User: What is the target, and where is its site?

Advisor: It is a GCN5-related N-acetyltransferase from Staphylococcus. The site spans helices and loops, mixing hydrophobic and acidic side chains.

User: The target sequence is: MENIEILIKKTPELTPEELVQIMIERVKVFVVEQNCPYQEIDEEDFNAEHVILKKDNQIAAYARLLKTEEDFRIGRVIVVKAYRKNKLGYQLMEIAIDALRKKDAEKSIKISAQEHLLKFYGSFGFKRISETYLEDNIPHVDMILEGK

The starting minibinder is: HLTYEEKFQRIMEALPKYDGRYEKVVKLLQKLYDMSKEIAKQGRGSSLKGSPEYYLVKQQELILEMLEQILDSKE

Computed backbone of the complex, before any changes:
């Protein structure tokens, strides 16, 4: 458990530096690396909660948590390229799920997952609930982790 | 309705109130803005609802609004 700092903050609780660093990493991954200029930062970010894993004072992994009227959502899942060999994706998801379970263990958690990650999300108990669809020409499926 | 540049100036003027520790935030905001403009100029993967520049400006406006919210909560 070396050097991993875990931060879970709502948007107003972020420092200005933390906010902008998160948004840079999201744009870098979802807009630049995927070559898809679209509106990555959206209005849901105002009331979002951010799970941030830092290593060596740098963002290593990130996820966005949302609460809707019906469920929780996990999205914007990132493991920063330099850290992708460190199994941080599993740690990130466990932390995110635990945080949501502490808020309301009976509420389901939904994700829109890239299809090639189906087994990864399945390892946490998520189950497929849709047919494959394209989002920005990338195959996706909806998955749910049922509440307890 | 403030323009993007007017919102950016308000944030920049507020940052010195918290001493010099926000110089990095200014550099990060400039980097994000430049990166977004560069992507918009390329025009790749354009949104169906408008130009890439429109959407990148909109997301920058949202970032500035969230920064204002954060700064207000610390006063």
């Amino acid at each position: 458990m070396e050097n991993i700092e875990i931060l879970i903050k709502k948007t107003p609780e972020l420092t200005p530096e933390e906010l902008v660093q998160i948004m840079i990493e999201r744009v870098k991954v979802f807009v630049v690396e995927q070559n898809c200029p679209y509106q990555e930062i959206d209005e849901e970010d105002f009331n979002a909660e951010h799970v941030i894993l830092k290593k060596d004072n740098q963002i290593a992994a990130y996820a966005r948590l949302l609460k809707t009227e019906e469920d929780f959502r996990i999205g914007r899942v990132i493991v920063v390229k330099a850290y992708r060999k460190n199994k941080l994706g599993y740690q990130l998801m466990e932390i995110a799920i635990d945080a949501l379970r502490k808020k309301d263990a009976e509420k389901s958690i939904k994700i829109s997952a890239q299809e090639h990650l189906l087994k990864f999300y399945g390892s946490f108990g998520f189950k497929r609930i849709s047919e494959t669809y394209l989002e920005d020409n990338i195959p996706h499926v909806d998955m749910i982790l049922e509440g307890k | 309705h403030l323009t993007y540049e007017e919102k950016f100036q308000r944030i920049m003027e507020a940052l010195p109130k918290y001493d010099g520790r926000y110089e990095k935030v200014v550099k990060l905001l400039q980097k994000l803005y430049d990166m977004s403009k560069e992507i918009a100029k390329q025009g790749r993967g354009s949104s169906l609802k408008g130009s890439p520049e429109y959407y990148l400006v909109k997301q920058q406006e949202l970032i500035l609004e969230m920064l204002e919210q954060i700064l207000d909560s610390k006063e």

Advisor: All structures and binding changes here are computed, not measured. Each variant is compared with the parent sequence, the best design so far. Residues are the binder's unless marked as the target's.

User: Loop residue Leu48 has no steady contact, while Gln59 in helix 3 packs on target Gln39 and Ile41 and hydrogen-bonds to target backbone. Should p.Leu48Phe + p.Gln59Asp improve binding?

Advisor: No, expect no meaningful change. Asp59 keeps the backbone bonds to target Glu40 and Ile41, perhaps explaining the tolerance, and Phe48 finds no partner.

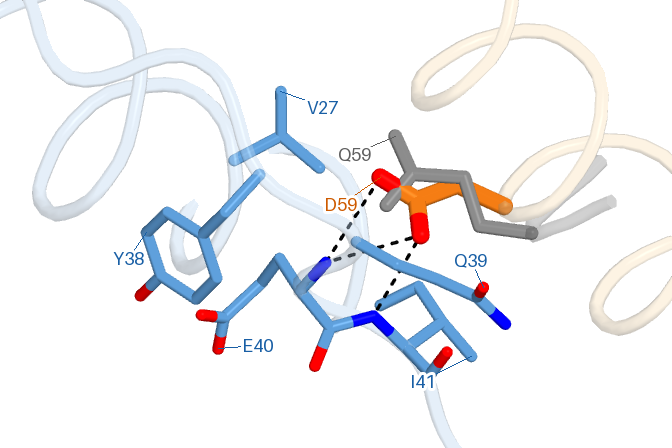
The p.Gln59Asp mutation near target Gln39, Glu40 and Ile41, with the old side chain gray, the new orange and target residues blue. These views use one predicted model apiece and draw its polar contacts as dashes; the text follows the consensus of the predictions, so the two can differ.

User: In helix 3, Met66 nestles among target Thr11, Leu19, Met23, Asp45 and Phe46, and Leu71 grazes target Pro16. True or false: p.Met66His + p.Leu71Phe weakens binding.

Advisor: True, predicted binding is far weaker, with no reliable pose. A rigid, polar histidine may suit that largely hydrophobic pocket poorly, though Phe71 could contribute.

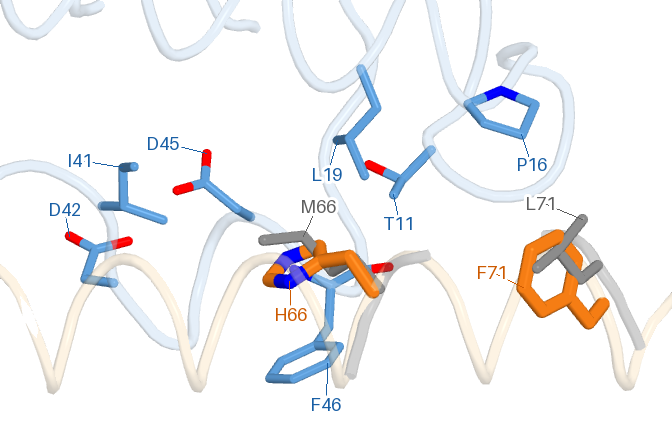
The p.Met66His + p.Leu71Phe mutations with target Pro16, Leu19, Asp45 and Phe46.

User: In the loops, Tyr22 has no lasting contact and Arg44 brushes target Asn35. Would p.Tyr22Phe + p.Arg44Leu be worth keeping?

Advisor: Not especially; predicted binding barely changes. Phe22 reaches target Pro16 while Leu44 makes no stable contact, apparently a minor trade.

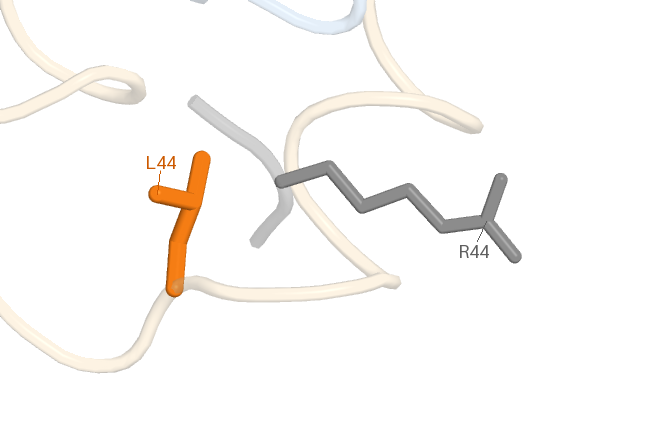
The p.Arg44Leu mutation, with the old binder overlaid on the new pose and no target residue close enough to draw.

User: In helix 3, Leu56 lacks a steady partner and Glu65 rests on target Phe46. How would p.Leu56Met + p.Glu65Asp fare?

Advisor: Likely on par with the parent sequence. Met56 only skims target Val27, and the shorter Asp65 keeps both the charge and the contact.

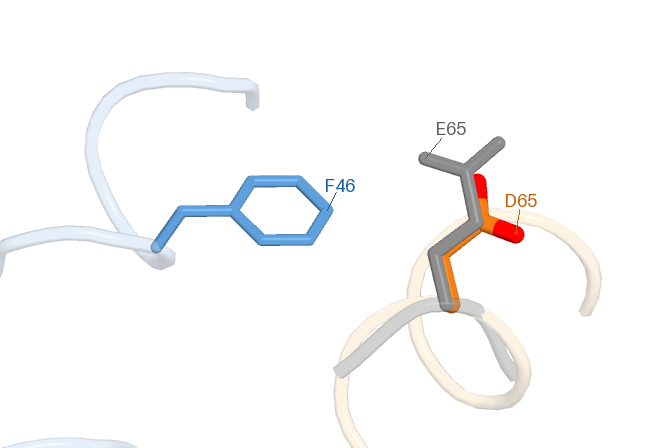
The p.Glu65Asp mutation beside target Phe46.

User: Tyr55 lies against target Tyr38 and Gln39, and Ile70 against target Pro12, Leu14, Thr15, Pro16 and Leu19. Should we expect gains from p.Tyr55Phe + p.Ile70Val?

Advisor: No, the prediction hardly moves. Phe55 keeps its partners, suggesting the hydroxyl is dispensable. Val70 loses the target's leucines, while Ser73 gains target Pro12, perhaps compensating.

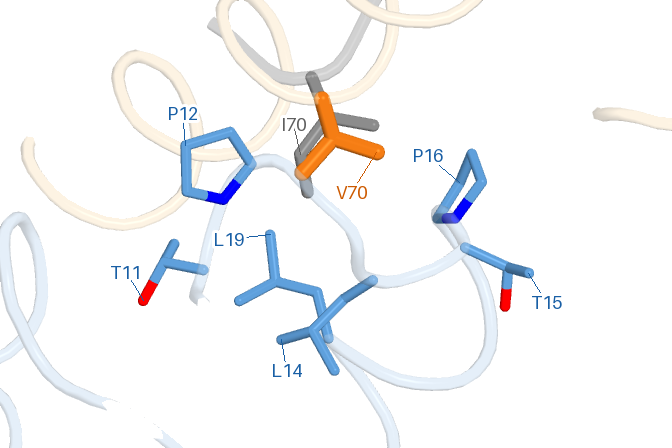
The p.Ile70Val mutation with target Pro12, Leu14, Pro16 and Leu19.

User: Further along helix 3 from Tyr55, Ile63 contacts target Met23 and Ile41. True or false: p.Tyr55Gln + p.Ile63Phe makes a weaker binder.

Advisor: True, it is predicted to be weaker, and its placement is uncertain. Losing the ring at 55 or crowding position 63 could each be responsible.

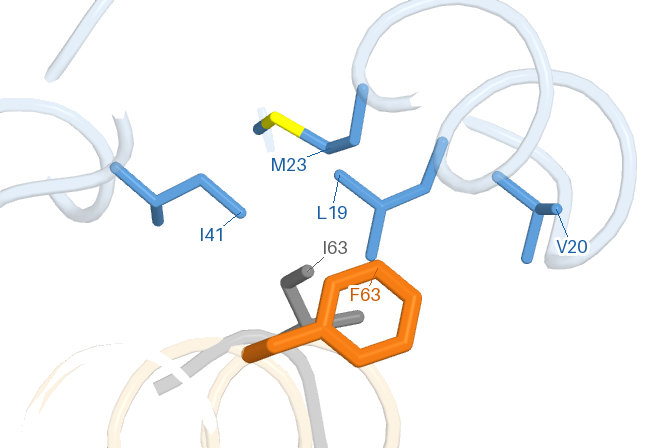
The p.Ile63Phe mutation among target Leu19, Val20, Met23 and Ile41.

User: In helix 2, Leu29 touches target Val20, and Leu32 touches target Ile24 and Val27. Is p.Leu29Val + p.Leu32Val worth adopting?

Advisor: No, predicted binding declines, without a dependable pose. Valine is smaller and less favorable in helices, so the pair may loosen helix 2.

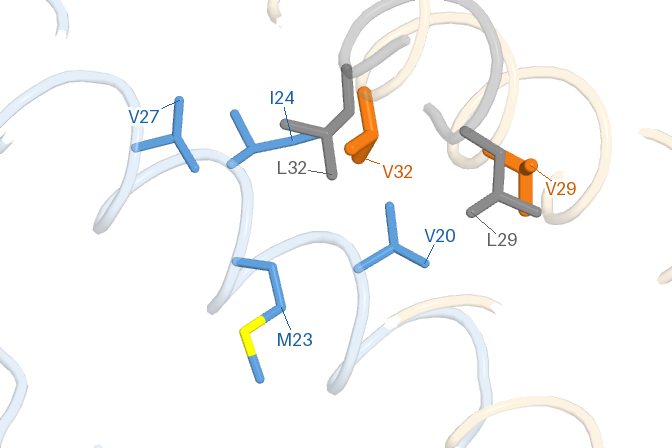
The p.Leu29Val + p.Leu32Val mutations with target Val20, Met23, Ile24 and Val27.

User: Leu29 meets target Val20, and Ile39 meets target Val31 and Val32. How would p.Leu29Ile + p.Ile39Phe compare?

Advisor: Likely level with the parent sequence. Ile29 holds its contact, and Phe39 extends to target Asn35, Cys36 and Pro37. Extra contact alone seems insufficient.

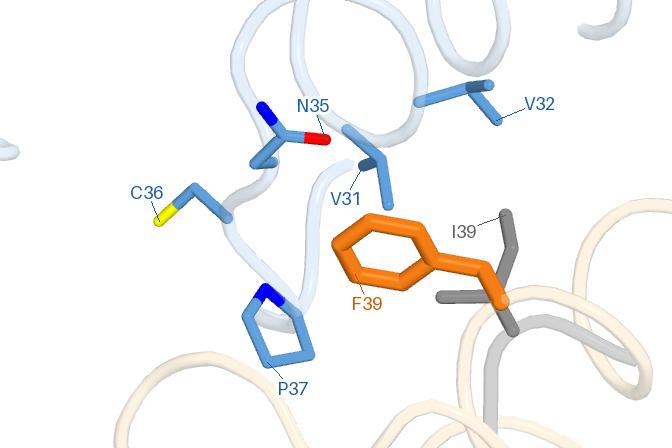
The p.Ile39Phe mutation with target Val31, Val32, Asn35, Cys36 and Pro37.

User: Ser36 in helix 2 has no steady contact, and Arg44 grazes target Asn35. Should p.Ser36Phe + p.Arg44Met improve the binder?

Advisor: Yes, improvement is expected, and this becomes the parent sequence. Phe36 reaches target Val27 and Ile41, Met44 lies on target Asn35 and Pro37, and Lys58 gains a salt bridge to target Glu43. Added hydrophobic packing plausibly helps, though neither mutation is isolated.

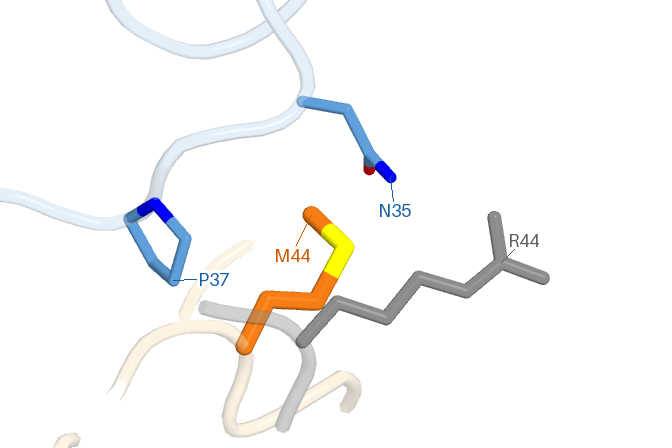
The p.Arg44Met mutation beside target Asn35 and Pro37.

User: Leu48 now touches target Tyr38, and loop residue Ser73 hydrogen-bonds to the backbone of target Pro12. True or false: p.Leu48Phe + p.Ser73Ile weakens binding.

Advisor: False, predicted binding strengthens, so both mutations carry forward. Neither new side chain holds a steady target contact, leaving the gain unexplained.

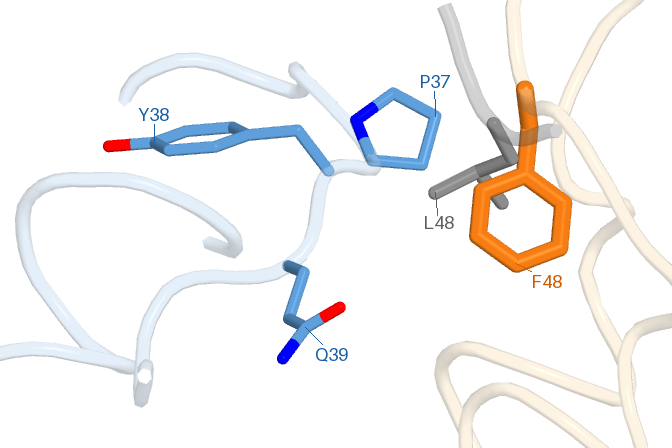
The p.Leu48Phe mutation with target Pro37, Tyr38 and Gln39.

User: Met12 in helix 1 has no stable target contact, and Gln59 still bonds to the backbone of target Glu40 and Ile41. Would p.Met12Phe + p.Gln59Asp be worth keeping?

Advisor: No, predicted binding falls. Phe12 gains no partner and Asp59 retains those bonds, but Phe36 loses target Ile41 and the Lys58 salt bridge disappears. Asp59 was tolerated earlier, so Phe12 or the changed background may matter.

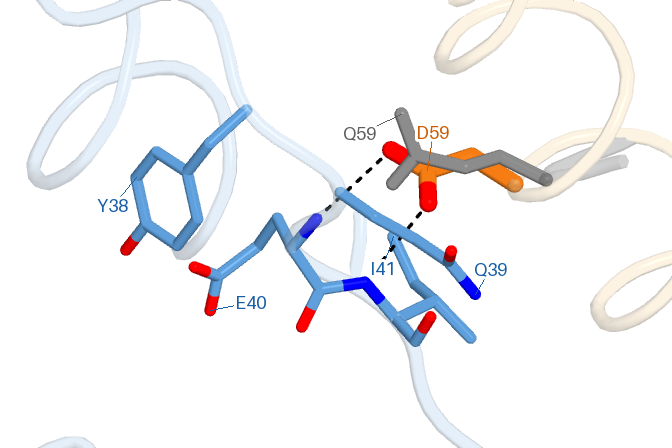
The p.Gln59Asp mutation with target Tyr38, Gln39, Glu40 and Ile41.

User: Ile63 rests on target Ile41, and Leu67 on target Pro16 and Leu19. How would p.Ile63Leu + p.Leu67Phe fare?

Advisor: Likely worse than the parent sequence. Leu63 trades target Ile41 for Leu19, while Phe67 adds target Val20. Both remain hydrophobic, so shape may be the problem.

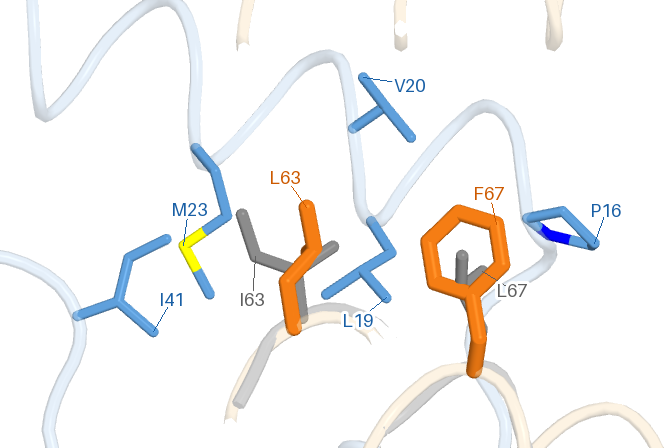
The p.Ile63Leu + p.Leu67Phe mutations with target Pro16, Leu19, Val20 and Ile41.

User: Met35 in helix 2 contacts target Ile24, Val27 and Lys28, and Gln69 contacts target Pro12. Should p.Met35His + p.Gln69Thr help?

Advisor: No, expect a decline. Thr69 keeps its contact, but His35 disengages, the pose shifts, and Lys24 loses its salt bridge to target Glu17. Histidine may replace methionine's flexible, nonpolar packing poorly.

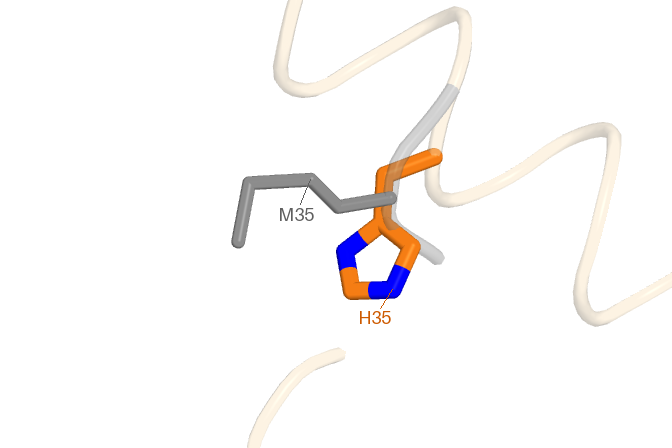
The p.Met35His mutation, with the old binder overlaid on the new pose and no target residue near enough to draw.

User: Glu65 leans on target Phe46, and Leu71 brushes target Pro16. True or false: p.Glu65Ala + p.Leu71Phe weakens binding.

Advisor: True, the modelled binding weakens. Ala65 keeps its partner and Phe71 settles onto target Pro16, but Leu32 loses target Val27 and Met44 loses target Pro37. A subtle repositioning may be responsible.

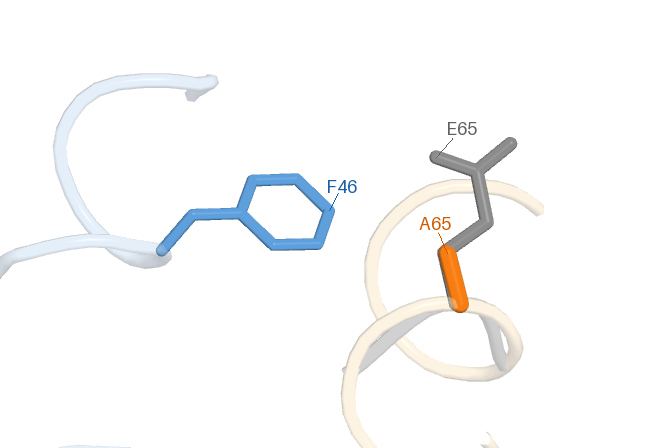
The p.Glu65Ala mutation beside target Phe46.

User: Val25 in helix 2 touches target Pro16 and Glu17, and Glu65 touches target Phe46. Is p.Val25Ile + p.Glu65Gln worth adopting?

Advisor: No, computed binding declines. Both keep their partners, though Leu32 loses target Val27 and Gln69 loses target Pro12. Both variants neutralizing position 65 decline, hinting that its charge matters, but each carries another mutation.

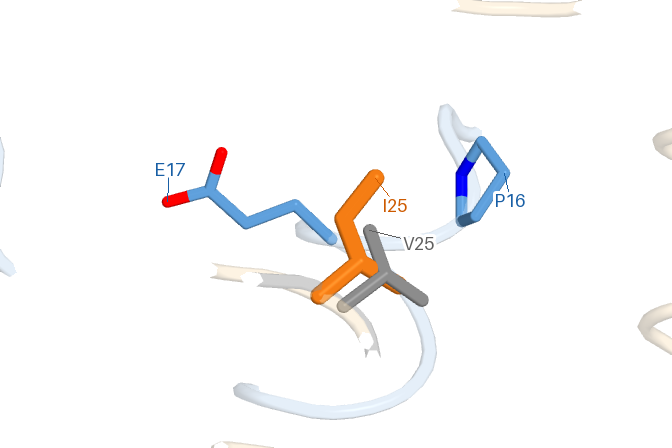
The p.Val25Ile mutation beside target Pro16 and Glu17.

User: Leu28 contacts target Val20, Gln21 and Ile24, and Leu32 contacts target Met23, Ile24 and Val27. How would p.Leu28Ile + p.Leu32Phe fare?

Advisor: Likely better, and it becomes the parent sequence. Ile28 retains target Val20 and Ile24, while Phe32 has no steady target contact. Gln59 gains hydrogen bonds to target Gln39 and the backbone of target Tyr38, and Lys31 no longer sits near the like-charged target Lys28. The benefit may come from reseating the binder.

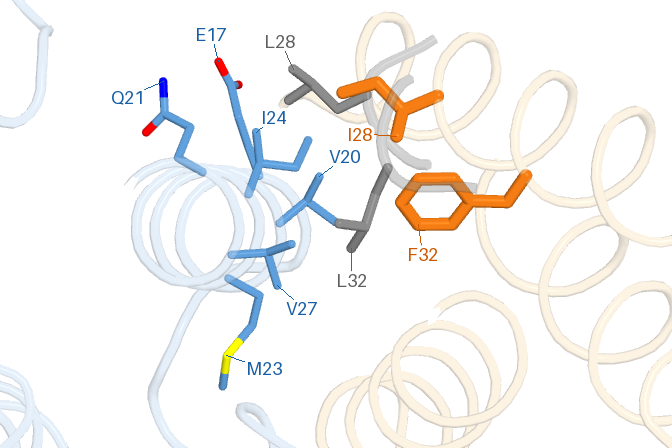
The p.Leu28Ile + p.Leu32Phe mutations with target Val20, Met23, Ile24 and Val27.

User: Ile28 sits on target Val20 and Ile24, and Lys58 now just grazes target Gln39. Should p.Ile28Val + p.Lys58Val improve binding?

Advisor: No, expect a decline. Both valines keep those contacts, but Gln59 loses its newly gained hydrogen bonds, suggesting that the shorter side chains alter the fit.

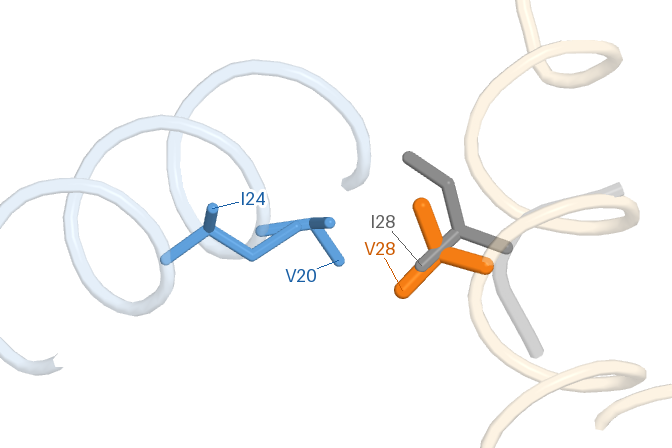
The p.Ile28Val mutation beside target Val20 and Ile24.

User: Which design is best overall, and what does this target want?

Advisor: The best carries p.Leu28Ile + p.Leu32Phe + p.Ser36Phe + p.Arg44Met + p.Leu48Phe + p.Ser73Ile and is predicted to bind far better than the start: HLTYEEKFQRIMEALPKYDGRYEKVVKILQKFYDMFKEIAKQGMGSSFKGSPEYYLVKQQELILEMLEQILDIKE

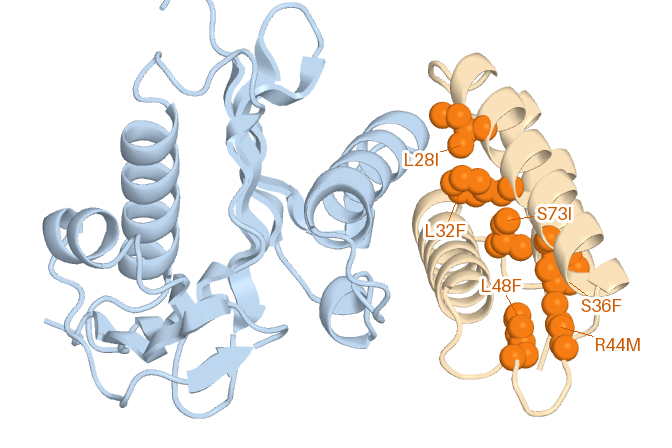
The final complex, with the target pale blue, the binder pale orange and side chains differing from the start as orange spheres.

Advisor: The predictions favor a hydrophobic face on helix 3: Leu62, Ile63, Met66, Leu67 and Ile70 cover target Pro16, Leu19, Met23, Ile41 and Phe46. They also favor an aromatic ring at 55 against target Tyr38, and a hydrogen-bonding side chain at 59 along that loop. From helix 2, Val25 and Ile28 cover target Pro16, Val20 and Ile24, while Lys24 pairs with target Glu17. Of the adopted mutations, only Ile28 appears among the final contacts, so the others may act indirectly.

With the caveat that mutations come in pairs, the predictions argue against histidine at 35 or 66, glutamine at 55, reshaping 63 and 67, phenylalanine at 71, neutralizing 65, and shrinking 28, or 29 and 32 together, to valine.